Target, an ArsC family transcriptional regulator from Verrucomicrobiota: MIFYGYNKCSTCRDASKWLLFQGITVVSKEIRETPPSREELQFALEQTGDVRKILNSSGVEYRAMGLKDRLASLTTDEIFTLIQENGNLCKRPFLIDQVNGVALAGFKADKWAKALSC

Starting nanobody (VHH): QVQLVESGGGLVQAGGSLRLSCAASGRTFIILVAGWFRQAPGKEREFVAVVYWETGNTDYAHSVKGRFTISRDNAKNTVYLQMNSLKPEDTAVYYCAVLVRTRSGIVPSYWGQGTQVTVSS

Backbone model:
């Protein structure tokens, strides 16, 4: 199970507190330095049904690139390329476990508890 | 593997103060989050306070805000809980816990054995 996050992200900190309380072990990666792989992003898209649920639409990079107006004209591959080039475009924390069918973008304790059988 | 040693618990009169300490030791690790949790007899374990190690940000349970202060000493890998204005309701076993990052990037949690705090009226 892989946790993609960044220490100055408040929702990433909330998730870390929750992981500590639950006693859940993860492999941690810095999302800006090591964005989720294309395979992981594809799996998350299949689980969510909507690429917008993976994107950090409130982020500075999202707005600077004008993605709100461009998104409908971009293919899935083009969107994954943008995320690979700039991990801040990915919603964080991003939790993935392909073996157990887990893909979570952004922290919500009730959703994470249900997905991880807590 | 990381070992946690808690100290500073005991018996105190209501309105008094205690300071808990938790020292982490072991092979190469970096603390990411450290915190205090408590469990009173017959109750579920509850969150008390956390400190996020790199940034120094803190968070507290509503029931302890303004009375308890969490702090850390980076050099000693030690987390503290200063408990002021203690109430009988604060009586519990207090557990220290840490999330750490190992060299492999795995992020396990470690928990202390607990220290008893008893607040008499």
């Amino acid at each position: 199970m892989i946790f993609y996050g960044y220490n100055k992200c408040s929702t990433c900190r909330d998730a870390s507190k929750w992981l500590l309380f639950q006693g859940i072990t993860v492999v941690s990666k810095e999302i800006r330095e090591t964005p989720p792989s294309r395979e992981e992003l594809q799996f998350a898209l299949e689980q969510t049904g909507d690429v917008r649920k993976i994107l950090n639409s409130s982020g500075v990079e999202y707005r600077a690139m004008g993605l709100k107006d461009r998104l409908a004209s971009l293919t899935t591959d083009e969107i994954f390329t943008l995320i690979q080039e700039n991990g801040n475009l990915c919603k964080r924390p991003f939790l993935i476990d392909q073996v157990n069918g887990v893909a979570l973008a952004g922290f919500k304790a009730d959703k994470w508890a249900k997905a991880l059988s807590c | 593997q990381v070992q946690l040693v808690e100290s500073g618990g005991g018996l105190v009169q209501a309105g008094g103060s205690l300071r808990l300490s938790c020292a982490a030791s072991g092979r190469t690790f970096i603390i990411l989050v450290a915190g205090w949790f408590r469990q009173a007899p017959g109750k579920e374990r509850e969150f008390v306070a956390v400190v996020y190690w790199e940034t120094g940000n803190t968070d507290y349970a509503h029931s302890v805000k303004g009375r308890f202060t969490i702090s850390r000493d980076n050099a000693k890998n030690t987390v503290y809980l200063q408990m002021n204005s203690l109430k009988p309701e604060d009586t519990a076993v207090y557990y220290c816990a840490v999330l750490v990052r190992t060299r492999s990037g795995i992020v396990p949690s470690y928990w202390g054995q607990g220290t008893q705090v008893t607040v008499s009226s």

The site on the target spans a helical face (R13, D14, S16, K17, L20, F21), a strand (V26, V27, S28) and loop residues (N7, G23, I24, T25). In the starting model, binder V33, F37, A97 and L99 surround target L20, CDR2 meets target N7, R13 and K17, and the CDR3 backbone pairs with the target strand.

Every structure and effect here is predicted, with no measured binding data involved. Numbering is sequential along each chain and follows no antibody scheme. All swaps are in the binder, and each trial is compared with the baseline, the best design so far.

Trial 1 is E54A/T55D/L99V. E54 hydrogen-bonds to target N7, T55 grazes target N7, K8 and R13, and L99 rests against target S16 and L20. The variant underperforms in silico by a wide margin. No reliable pose emerges, so the loss cannot be traced to a particular contact or swap.

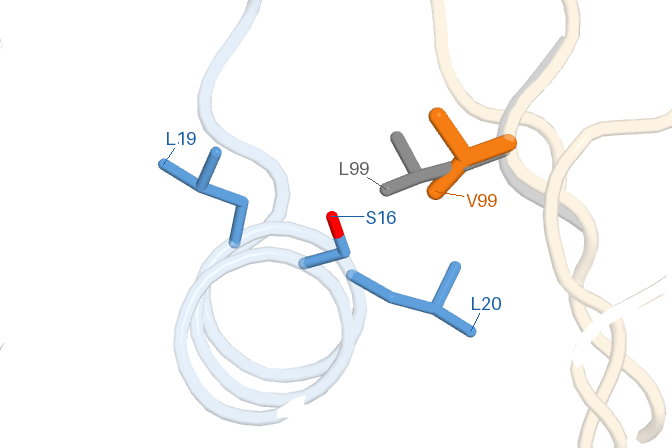
L99V laid onto the earlier pose, with the old side chain gray, the new one orange, and target S16, L19 and L20 blue. Here and below, any dashes link polar atoms that lie close in one sampled model; some don't hold up in repeat predictions, and the text doesn't count them.

Trial 2, V33L/N57D, changes a valine touching target L20 and an asparagine lying against target R13. Predicted binding is stronger, and both swaps enter the baseline. L33 reaches target S16 and K17 as well as L20, while D57 forms a salt bridge with target R13. Binder T55 gains a hydrogen bond to that arginine, though binder V50 and V107 lose their packing against target K17 and V26, respectively. Fuller coverage of the helix and the new charge pair may both help, but their effects are not separated.

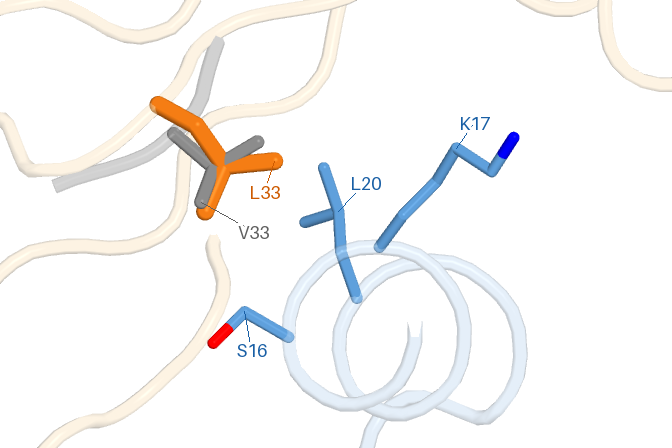
V33L beside target S16, K17 and L20.

Trial 3, L99A, shortens the CDR3 leucine that contacts target S16 and L20. The calculation favors it, and it is carried forward. A99 only brushes target L20, and binder V50 regains contact with target K17. Removing bulk here may let the neighboring residues settle better against the helix.

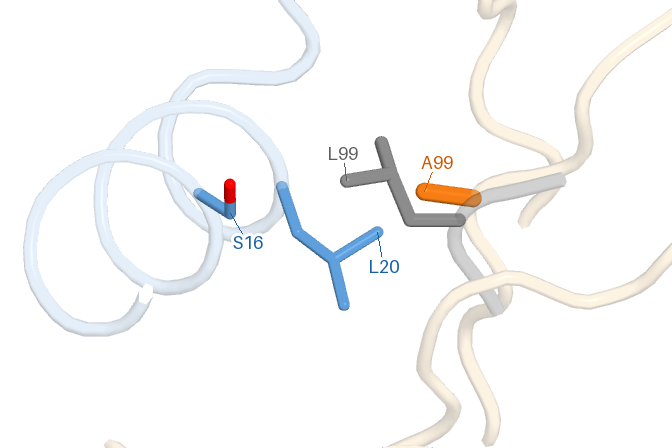
L99A with target S16 and L20.

Trial 4 is E54S/T55K, at CDR2 residues that hydrogen-bond to target N7 and R13, respectively. The predicted effect is strongly negative. Neither new residue keeps a steady contact. The lost bonds may matter, as may a positive lysine near target R13, but the pair leaves the cause open.

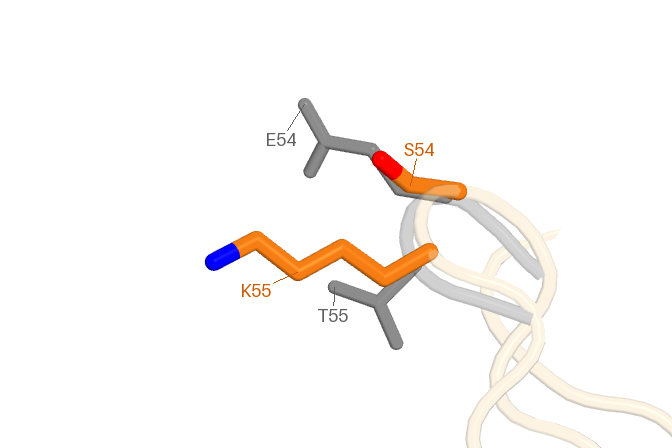
E54S and T55K, with the old binder laid onto the new pose and no target residue close enough to draw.

Trial 5 is E54Y/G105H. E54 bonds to target N7, and G105 pairs backbone to backbone with target S28. Predicted binding is weaker. Y54 merely grazes target N7, while H105 keeps the backbone bond and binder V107 regains packing against target V26. The lost polar contact is a plausible cost, as is giving up glycine's flexibility.

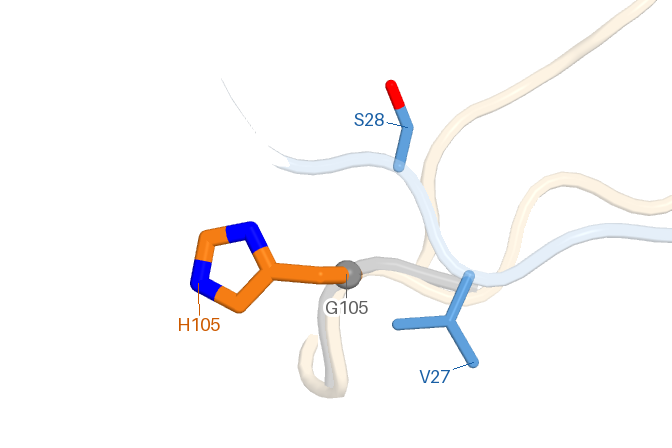
G105H next to target V27 and S28.

In trial 6, L33V/A97F/I106Y, the old L33 covers target S16 and L20, A97 also meets L20, and I106 skims target T25, V26 and V27. The calculation strongly disfavors the set and finds no dependable pose. Phenylalanine may crowd target L20, although the other swaps could contribute.

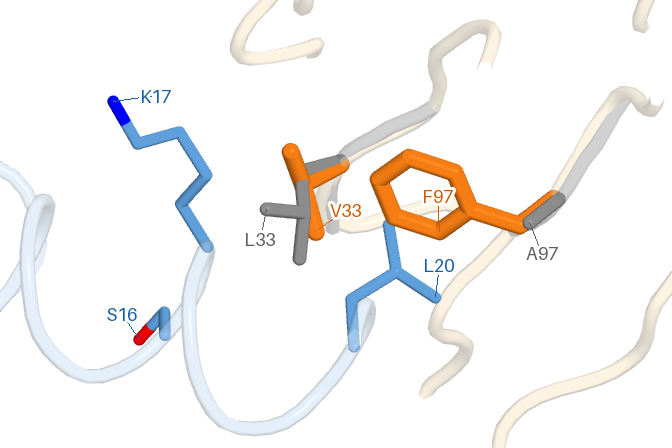
L33V and A97F laid onto the earlier pose, with target S16, K17 and L20.

Trial 7, P108R, replaces a CDR3 proline in slight contact with target T25. Predicted binding is essentially unchanged, and the baseline keeps proline. R108 lies more fully against target T25, which suggests that extra contact at this spot is worth little.

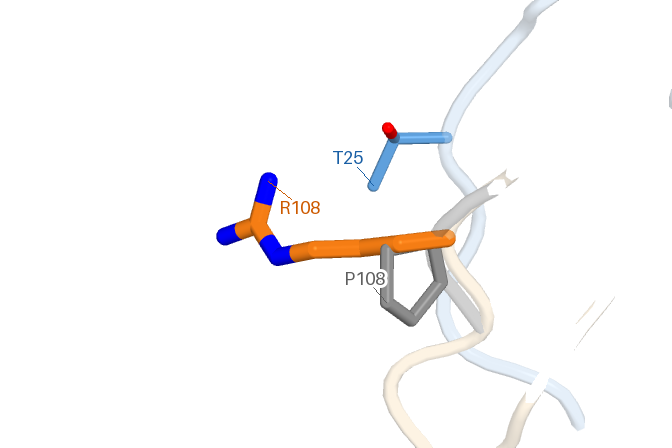
P108R beside target T25.

Trial 8 is Y52Q/V107F. Y52 lies against target R13 and hydrogen-bonds to its backbone, while V107 pairs with the backbone of target V26 and touches target S28. Predicted binding is much weaker, and the pose is too uncertain to read. Glutamine may fail to replace the ring's packing, or phenylalanine may disturb the strand pairing.

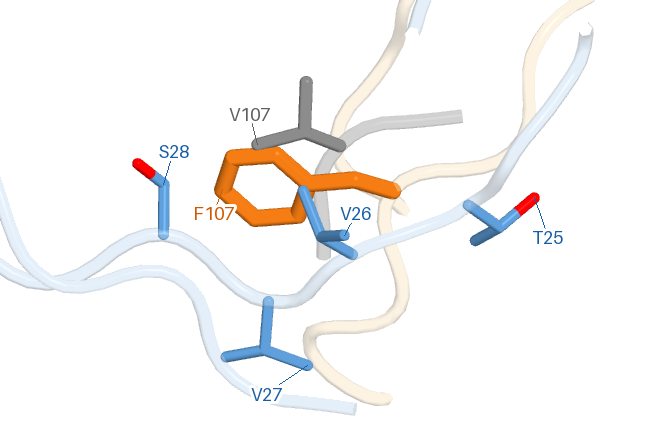
V107F with target T25, V26, V27 and S28.

Trial 9, A99W, changes the alanine that lightly touches target L20. This single swap heavily underperforms in silico. Yet W99 contacts target S16, L19, L20 and V26 and hydrogen-bonds to the backbone of target I24, and binder V107 adds packing against target V26. The contacts do not explain the loss. Since alanine is also favored over leucine, a large side chain here probably strains the surrounding fit.

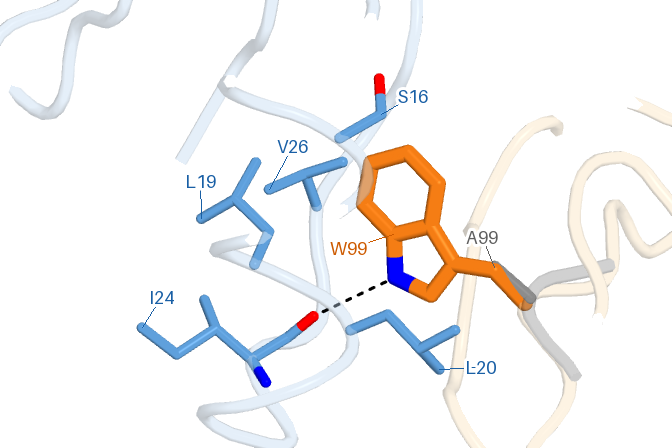
A99W among target S16, L19, L20, I24 and V26.

Trial 10 is L33F/G35D/S109R. L33 sits against target S16 and L20, G35 grazes L20, and S109 skims target L20, G23, I24 and T25. The predicted effect is large and negative, with no trustworthy pose. An aspartate beside hydrophobic target L20 could be costly to bury, but the two other enlarged side chains are also suspects.

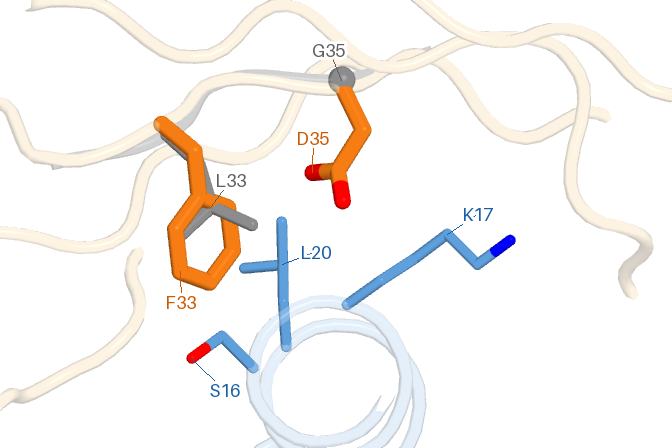
L33F and G35D laid onto the earlier pose, near target S16, K17 and L20.

Trial 11, R101S, removes a CDR3 arginine that only brushes target S28 in this baseline. The calculation has no clear preference, so arginine stays. S101 makes no steady contact, and binder D59 now sits near the like-charged target D14. The long side chain appears to contribute little in this setting.

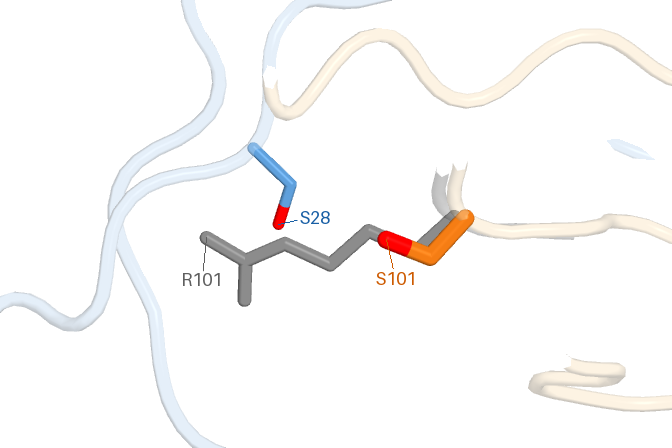
R101S near target S28.

Trial 12 is A97V/R101Q/I106S. A97 rests on target L20, R101 grazes target S28, and I106 lightly meets target T25, V26 and V27. The variant is strongly disfavored by the calculation and has no reliable pose. As in trial 6, position 97 grows and I106 is replaced, so either crowding or an altered CDR3 shape could be responsible.

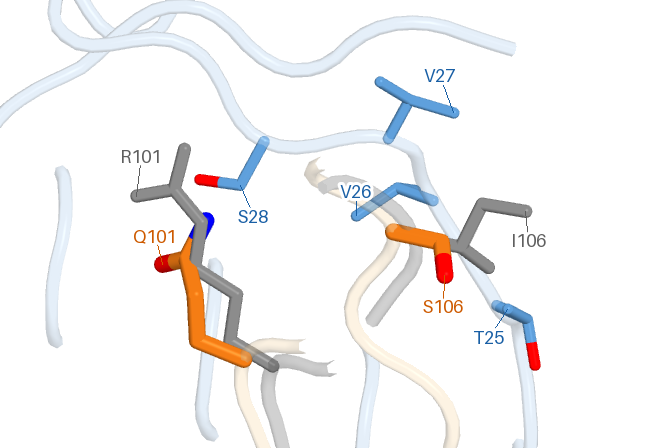
I106S and R101Q with target T25, V26, V27 and S28.

Trial 13 is I30S/L32E/P108R. I30 and L32, in CDR1, have no steady target contact, and P108 just reaches target T25. The variant outperforms the baseline in silico and replaces it. S30 and E32 still make no steady contact, and R108 only grazes target T25. Binder R101 recovers its starting hydrogen bond to the backbone of target S28, binder T55 loses its bond to target R13, and binder D59 approaches target D14. These shifts offer no clear explanation. P108R alone is neutral in trial 7, so the more polar CDR1 may help indirectly, by itself or together with R108.

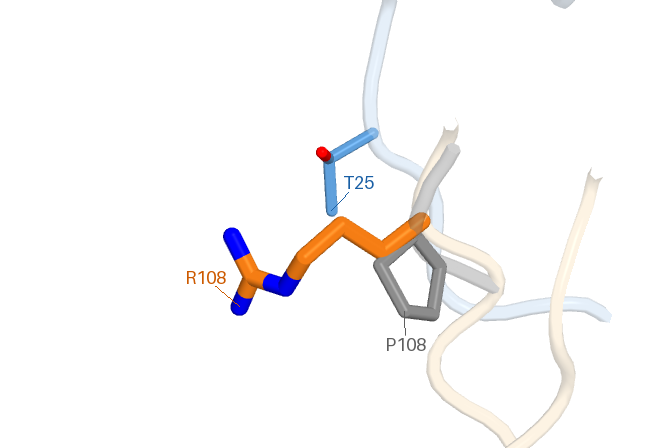
P108R with target T25.

Trial 14 is L33Q/T55P/V98L. L33 spans target S16, K17 and L20, while T55 and V98 lightly touch target R13 and L20, respectively. The predicted effect is negative. Q33 hydrogen-bonds to the backbone of target S16 and still meets S16 and L20, but no longer K17. P55 and L98 remain marginal, binder R108 settles against target T25, and binder E54 loses its bond to target N7. Glutamine may suit this nonpolar patch less well, or proline may distort CDR2.

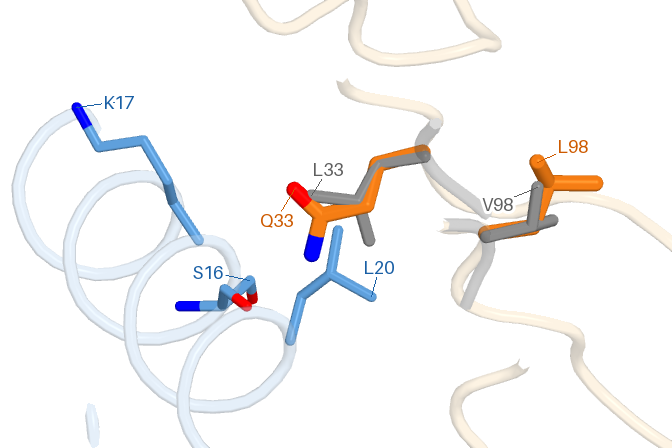
L33Q and V98L beside target S16, K17 and L20.

Trial 15 applies E54S alone to the glutamate that bonds to target N7. Predicted binding holds about level, and the baseline stands. S54 makes the same hydrogen bond, so the negative charge seems dispensable. This points to T55K, or the combination, as the problem in trial 4, though the baselines differ.

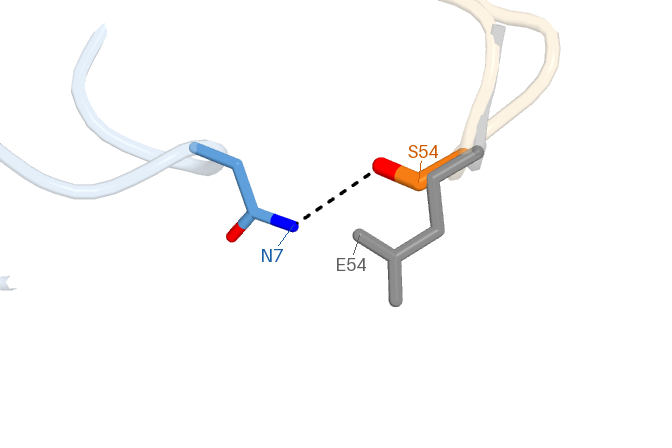
E54S next to target N7.

Trial 16 is Y52L/S109G. Y52 holds target R13 through packing and a bond to its backbone, and S109 skims target L20, G23 and I24. Predicted binding is far weaker. L52 still touches target R13 but lacks the hydrogen bond, and G109 brushes only target L20. Binder E54 also loses target N7, and binder F37 loses target L20. Together with trial 8, this suggests that tyrosine helps position the binder, although neither trial isolates it.

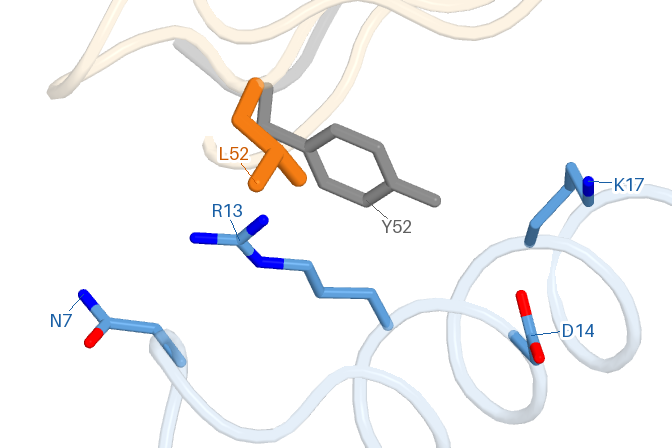
Y52L with target N7, R13, D14 and K17.

The best design overall comes from trial 13 and carries I30S/L32E/V33L/N57D/L99A/P108R. It far outperforms the start in silico, and its interface is predicted with confidence.

Final sequence: QVQLVESGGGLVQAGGSLRLSCAASGRTFSIELAGWFRQAPGKEREFVAVVYWETGDTDYAHSVKGRFTISRDNAKNTVYLQMNSLKPEDTAVYYCAVAVRTRSGIVRSYWGQGTQVTVSS

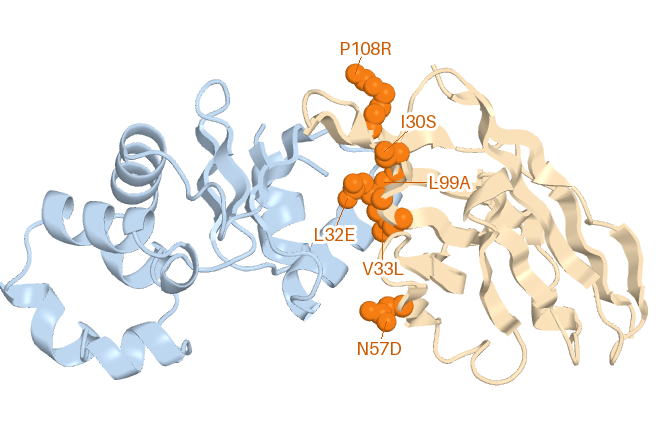
The whole final complex, with the target pale blue, the binder pale orange and the side chains that differ from the start as orange spheres.

Against this target, the predictions favor a close but uncrowded hydrophobic cover over the helix. Binder L33, F37 and A97 meet target L20, and binder F37, R45 and W111 meet target F21. The clearest single-position preference is for a small residue at binder 99, where alanine is favored over both leucine and tryptophan.

At the polar end of the site, the favored design pairs acidic binder D57 and D59 with target R13 and K17, keeps tyrosine at 52, and offers target N7 a hydrogen-bonding partner at 54, where glutamate or serine serves. Binder R101, G105 and V107 bond to the target strand's backbone, the latter two through their own backbones. Polar residues at binder 30 and 32 accompany a predicted gain without steady target contact.

The predictions argue against bulk at binder 99. Less firmly, because the evidence comes from combined swaps, they also argue against enlarging binder A97, replacing binder Y52 or I106, charging binder position 55, or burying a charge beside target L20.